A tyrosine on a beta strand is the landmark of this site, with hydrophobic side chains for company and an acidic loop nearby. It belongs to the target, a transcriptional regulator from Actinomycetes, and the binder is a nanobody.

Target sequence: MALRGGTRFVVRFEDVFPAGCALVPESMGEVEDYDEKTGRRSPAKDKVTGQRVWQVRVMDLDPELGKRSRETTVKISADYQPVPPTGAPFEAVEFDGMTVTPYVSNNGRMAYSLRATGLRAPAGVTKKAAA

Starting nanobody: EVQLVESGGGVVQPGRSLRLSCAASGFILRLRSMHWVRQAPGKGLEWIGWIIRRGRPFYNPSLKSLVTISRDDSTNTLYLQMNSLRAEDTAIYYCARPRGYLSINELAYWGKGTLVTVSS

Here is the predicted structure of the unmutated complex.
Amino acid sequence: MALRGGTRFVVRFEDVFPAGCALVPESMGEVEDYDEKTGRRSPAKDKVTGQRVWQVRVMDLDPELGKRSRETTVKISADYQPVPPTGAPFEAVEFDGMTVTPYVSNNGRMAYSLRATGLRAPAGVTKKAAA
Amino acid sequence: EVQLVESGGGVVQPGRSLRLSCAASGFILRLRSMHWVRQAPGKGLEWIGWIIRRGRPFYNPSLKSLVTISRDDSTNTLYLQMNSLRAEDTAIYYCARPRGYLSINELAYWGKGTLVTVSS
Repeated sequence: MALRGGTRFVVRFEDVFPAGCALVPESMGEVEDYDEKTGRRSPAKDKVTGQRVWQVRVMDLDPELGKRSRETTVKISADYQPVPPTGAPFEAVEFDGMTVTPYVSNNGRMAYSLRATGLRAPAGVTKKAAA
Repeated sequence: EVQLVESGGGVVQPGRSLRLSCAASGFILRLRSMHWVRQAPGKGLEWIGWIIRRGRPFYNPSLKSLVTISRDDSTNTLYLQMNSLRAEDTAIYYCARPRGYLSINELAYWGKGTLVTVSS
């Protein structure tokens, strides 16, 4: 039986991004559901928490990824749109409350979804921001 | 360069146990996420579980009570222990490694698989 239905395995940020990650500029947005009967879109809700769902693209900074795409999407369950710590392009970030959900995609390939509950500045940036 | 070779498959009776091996070369297995996946005849891929960089295994909930994933760092070998085998566990079993760690969902490196047949 193929895995289905969104089992969320709790992981640490460093398990997902041991080399860190950087925000892709202007990629933050709200996830919406599409109702085929009405043609309307509405905010998606996290089936576990009931919160609104946001998504953002990040660049995985793992040097072993080479020339191939290092971009991936993280979904964030939060009541309000997450705000990047500095707003600088390609700023380094970390994610809170990360989970990974393995699944088999429609084309028969193994894939996983990345989820979080928030984002934050890496530890070095927070030291400076205390002033 | 990266190679994965599964072994330990064969014909077993229902109710018995079996341990599969996945010998890895070209990378340090302990430093990577590794998956076990199977494909029953005429069926799609089924994810069994993974073991992440720190050796913490995660399992498909439907298989959790039947399987254990482990590794031996000294031999760079991944294992799948299967207990109480049933006819529906008949499948080709693969180990696989993603291209990155957990952020990139492409399983880029696969072994050729090892066939397990559970029959009386």

Nothing here is measured in a lab: the structures are predicted, and each effect is judged by a model's scoring of the interface. Residues are numbered sequentially along each chain, not by an antibody scheme.

The nanobody engages the target through its framework and its three binding loops, CDR1, CDR2 and CDR3. Each variant makes one replacement in the best design so far, and only improvements carry forward.

What happens when I104S puts a small, polar serine into CDR3?

Prediction: The variant underperforms in silico. Isoleucine rests against the target's Leu65 and Arg70, whereas serine only grazes Leu65 and Tyr112. The binder's Arg99 also loses its hydrogen bonds to the target backbone, so isoleucine may help seat the loop.

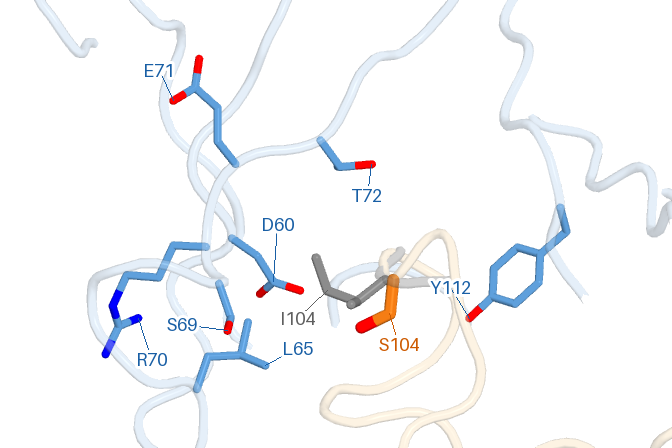
I104S near target Leu65, Arg70 and Tyr112, with the old side chain gray, the new one orange and target residues blue. The close-ups each come from a single predicted structure, whose polar contacts are dashed; only those that persist from model to model count as bonds in the text.

Can leucine stand in for a CDR1 histidine, as in H35L?

Prediction: The effect is strongly negative. Histidine lies against the target's Tyr112, and with leucine the model finds no reliable binding arrangement. A flat, polar ring may suit that tyrosine better than a branched hydrocarbon does.

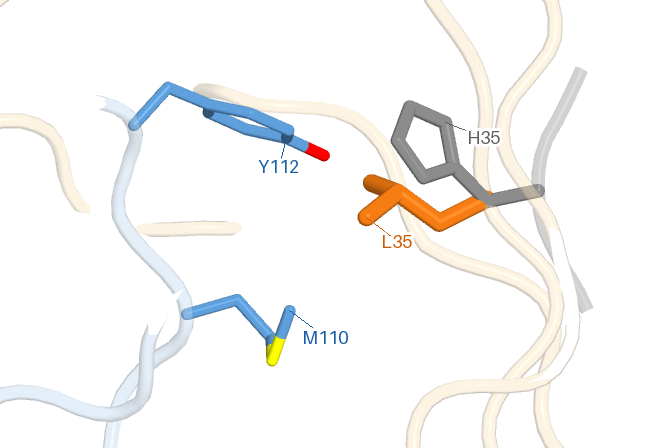
H35L beside target Met110 and Tyr112.

How does I104V, which shortens the CDR3 isoleucine by one carbon, fare?

Prediction: It is inferior by the score. Valine keeps the target's Leu65 but lets go of Arg70. Despite new contacts elsewhere, the binder's Arg99 again loses its hydrogen bonds to the backbone of Leu65 and Ser69. Reach seems to matter as well as hydrophobicity.

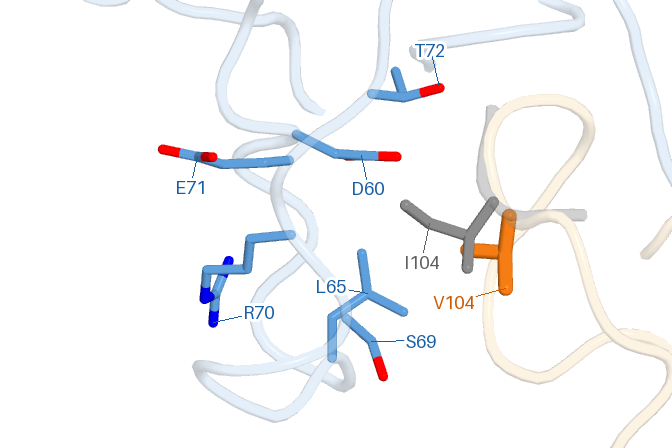
I104V with target Leu65, Ser69 and Arg70.

What does reversing a CDR3 charge with R99E do?

Prediction: Computed affinity decreases sharply. Arginine touches the target's Leu65 and donates hydrogen bonds to that loop's backbone, while the variant cannot be placed with confidence. Glutamate is shorter, cannot donate such bonds, and may be repelled by the loop's acidic residues.

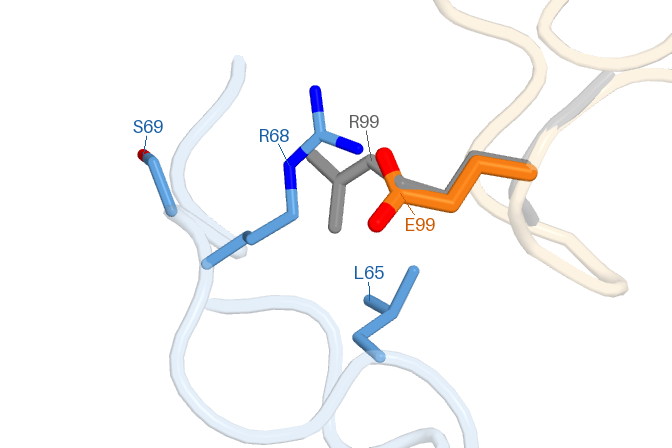
R99E overlaid on the earlier design's pose, near target Leu65, Arg68 and Ser69.

And if L107R adds a positive charge to CDR3?

Prediction: This is computed to be highly unfavorable. Leucine makes a hydrophobic contact with the target's Met110, and arginine yields no dependable complex. The likely cost is pushing a charge against a nonpolar surface.

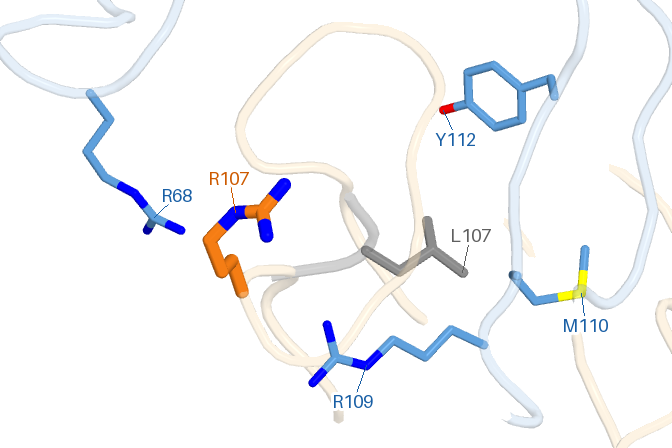
L107R overlaid on the earlier design's pose, near target Arg109, Met110 and Tyr112.

Does S33V, from serine to valine in CDR1, make a difference?

Prediction: The variant outperforms the start in silico and becomes the best design so far. Neither residue touches the target consistently, so direct contacts do not explain the gain. The binder's Leu102 now reaches the target's Val100, which suggests an indirect effect on loop position.

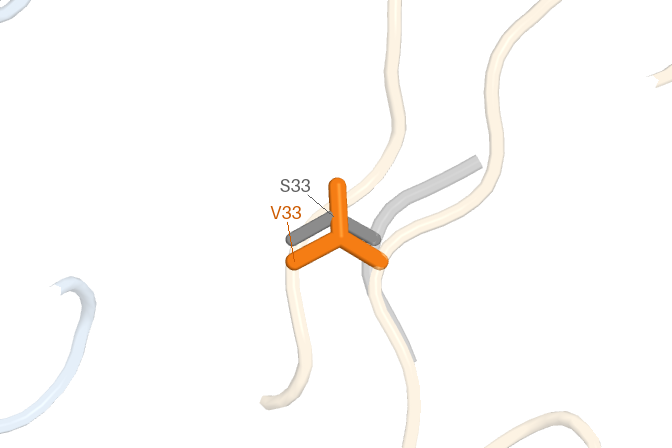
S33V, with no target residue close enough to be drawn.

What comes of removing a CDR3 side chain with N105G?

Prediction: The effect is positive, and Gly105 is carried forward with Val33. Asparagine presses against the target's Ala111 and Tyr112, while glycine merely brushes them and Met110. Less bulk, or glycine's backbone freedom, may let the loop settle more comfortably against this strand.

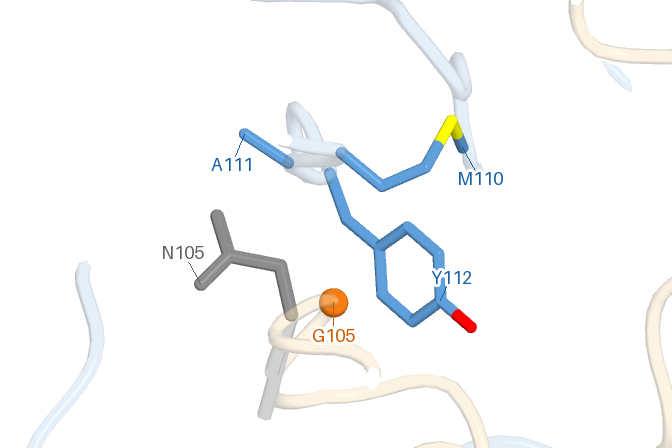
N105G beside target Met110, Ala111 and Tyr112.

How does CDR3 respond to S103K, which trades serine for lysine?

Prediction: The variant is far inferior by the score. Ser103 sits against the target's Phe17, hydrogen-bonds to Asp60 and makes a backbone hydrogen bond with Thr72. With lysine, the docking becomes uncertain. Although its charge could complement Asp60, the long chain probably does not fit.

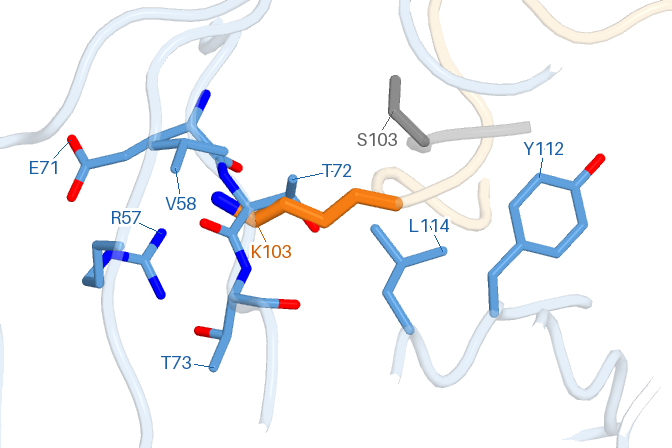
S103K overlaid on the earlier design's pose, near target Thr72, Tyr112 and Leu114.

What if G105F gives the new CDR3 glycine an aromatic ring?

Prediction: Modelled affinity decreases steeply. Glycine's light touch on the target strand from Met110 to Tyr112 gives way to a complex the model cannot settle. Since glycine also outperforms asparagine, space or flexibility appears to be the constraint.

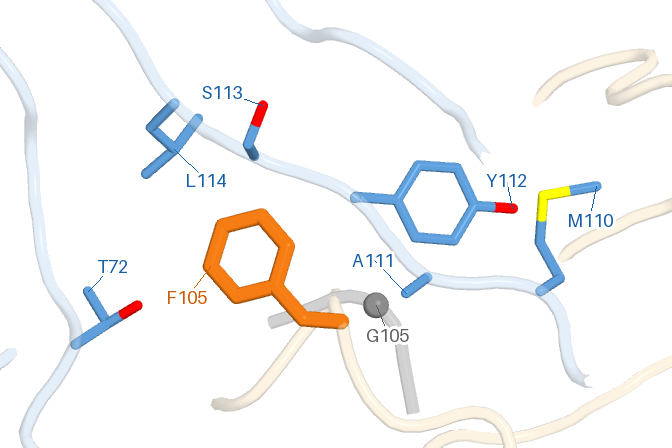
G105F with target Met110, Ala111, Tyr112 and Leu114.

Where does R54Y, an uncharged ring in place of a CDR2 arginine, lead?

Prediction: The score is about level, so Arg54 stays. Arginine forms a salt bridge with the target's Asp15 but also sits near the positive Arg12. Tyrosine makes no lasting contact, and losing an attraction along with a repulsion may roughly cancel out.

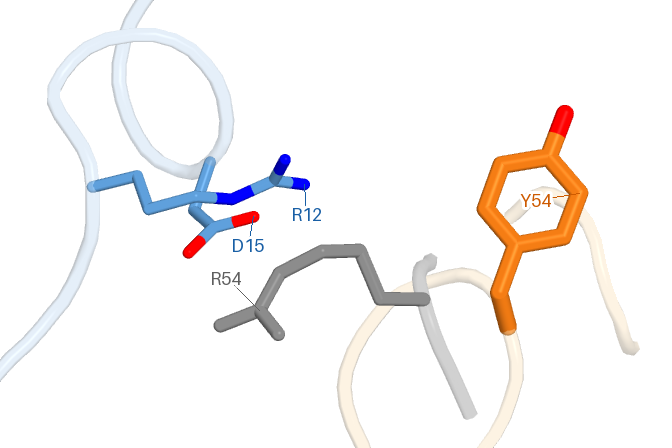
R54Y near target Arg12 and Asp15.

Is one aromatic like another when Y101W brings tryptophan into CDR3?

Prediction: The variant underperforms by a wide margin in silico. Tyrosine contacts the target's Pro18 and Asp62 and makes a backbone hydrogen bond with Tyr112. Tryptophan retains only Pro18, perhaps because its larger ring displaces the loop.

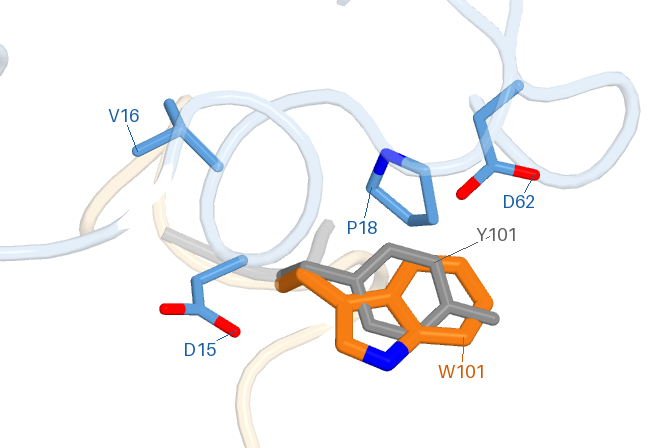
Y101W with target Pro18 and Asp62.

What about L102I, which moves a side-chain branch in CDR3?

Prediction: The effect is large and negative. Leucine nestles among the target's Val11, Asp15, Val16, Val100 and Tyr112, and isoleucine keeps all but Val11. That modest loss hardly explains the drop, though branching next to the backbone may strain the fit.

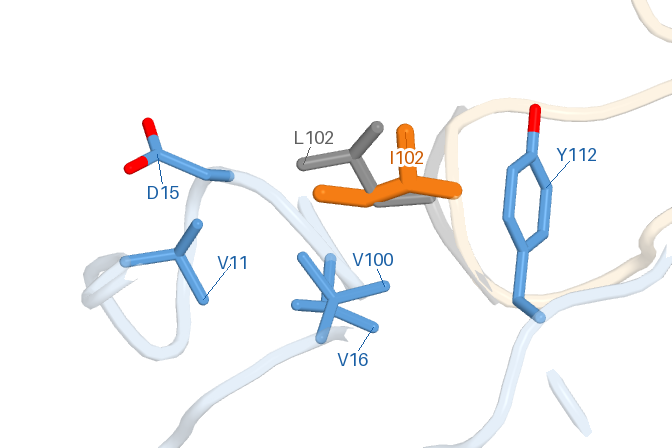
L102I among target Val11, Asp15, Val16, Val100 and Tyr112.

How does a bulkier hydrophobic residue do in CDR3, with I104F?

Prediction: It is computed to be very unfavorable. Phenylalanine leaves isoleucine's target partners, Leu65 and Arg70, for Val16, Tyr112 and Leu114. The nanobody shifts, and its Arg32 loses a salt bridge to the target's Glu64. Together with serine and valine, this suggests a narrow size preference.

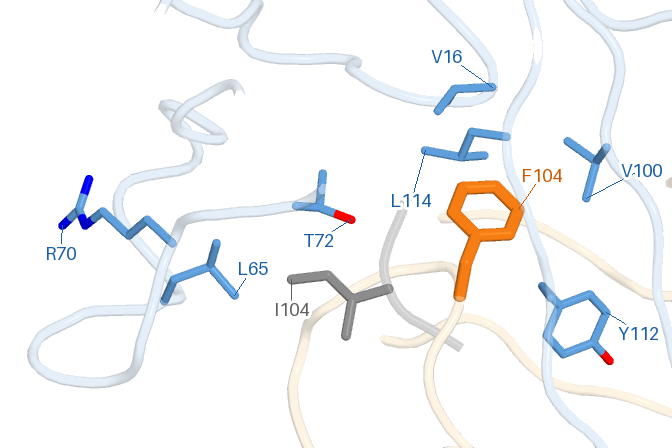
I104F with target Val16, Leu65, Arg70, Tyr112 and Leu114.

What follows when S103M swaps the CDR3 serine for an uncharged methionine?

Prediction: Expected affinity decreases greatly. Serine's links to the target's Phe17, Asp60 and Thr72 disappear, and methionine meets Leu114 as the binder moves. As with lysine, a long side chain seems ill suited to this small polar niche.

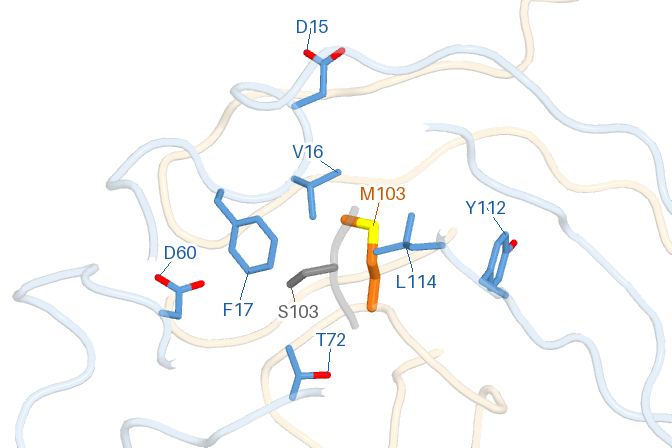
S103M with target Phe17, Asp60, Thr72 and Leu114.

What is the result of flipping a CDR2 charge with R54E?

Prediction: The effect is roughly neutral, and the replacement is not kept. Glutamate forms a salt bridge with the target's Arg12 but lies near the negative Asp15, mirroring arginine's compromise. New salt bridges elsewhere bring no evident net benefit.

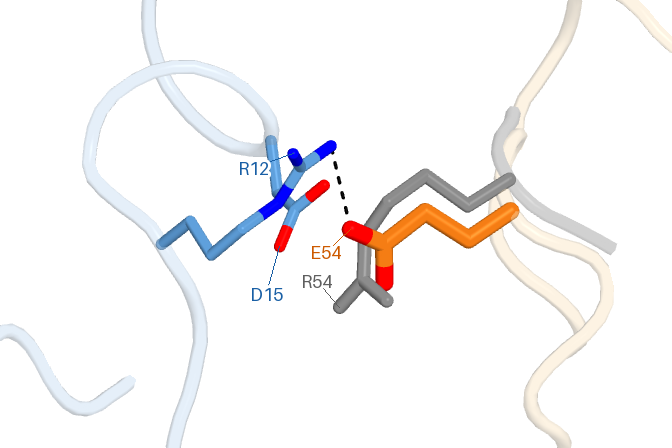
R54E near target Arg12 and Asp15.

What happens when F58D turns a CDR2 phenylalanine into aspartate?

Prediction: The variant is superior by the score and is kept. Aspartate still touches the target's Phe9, as phenylalanine does. The binder's Trp50 now reaches Phe9 too, and its Arg56 hydrogen-bonds to the backbone of target Val10. The smaller residue may give its neighbors room to approach.

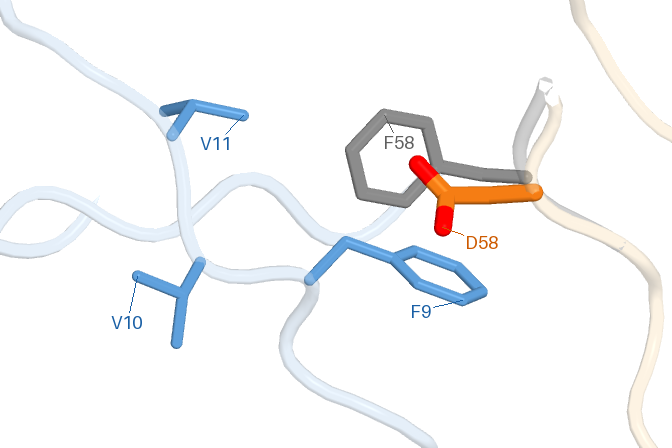
F58D beside target Phe9, Val10 and Val11.

The overall best design combines S33V, N105G and F58D. It far outperforms the start in silico, and its interface is predicted with confidence.

Final nanobody: EVQLVESGGGVVQPGRSLRLSCAASGFILRLRVMHWVRQAPGKGLEWIGWIIRRGRPDYNPSLKSLVTISRDDSTNTLYLQMNSLRAEDTAIYYCARPRGYLSIGELAYWGKGTLVTVSS

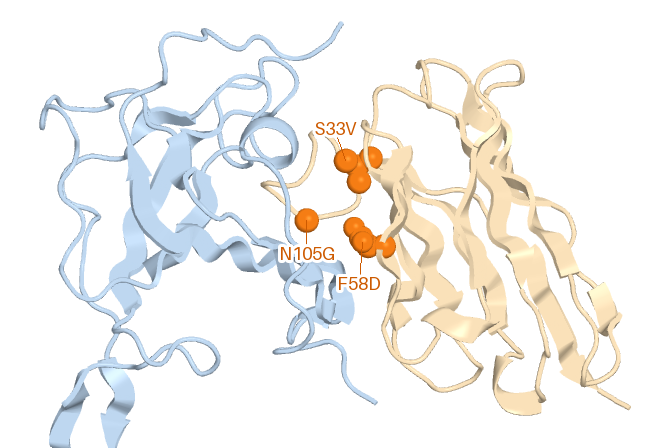
The whole final complex, with the target pale blue, the binder pale orange and side chains that differ from the start as orange spheres.

The predictions favor a closely fitted CDR3 against this target. That means tyrosine at 101 beside target Pro18, leucine at 102 against Val16 and Tyr112, and a small hydrogen-bonding serine at 103 for Asp60. Isoleucine suits 104 beside target Arg70, and leucine suits 107 on Met110. Arginine is preferred to glutamate at 99, although the final model keeps only its packing against Leu65.

Outside CDR3, the binder's His35 is favored as a partner for target Tyr112. Its Trp47 and Trp50 cover the hydrophobic patch around Phe9 and Pro102, and its Arg32 pairs with Glu64, though no variant tests these three. Binder position 54 tolerates either charge or a tyrosine.

The computed gains come from valine at 33, glycine at 105 and aspartate at 58, all of which seem to help their neighbors fit. The predictions argue against long side chains at 103, bulk at 105, a positive charge at 107, and even conservative replacements at 101, 102 and 104.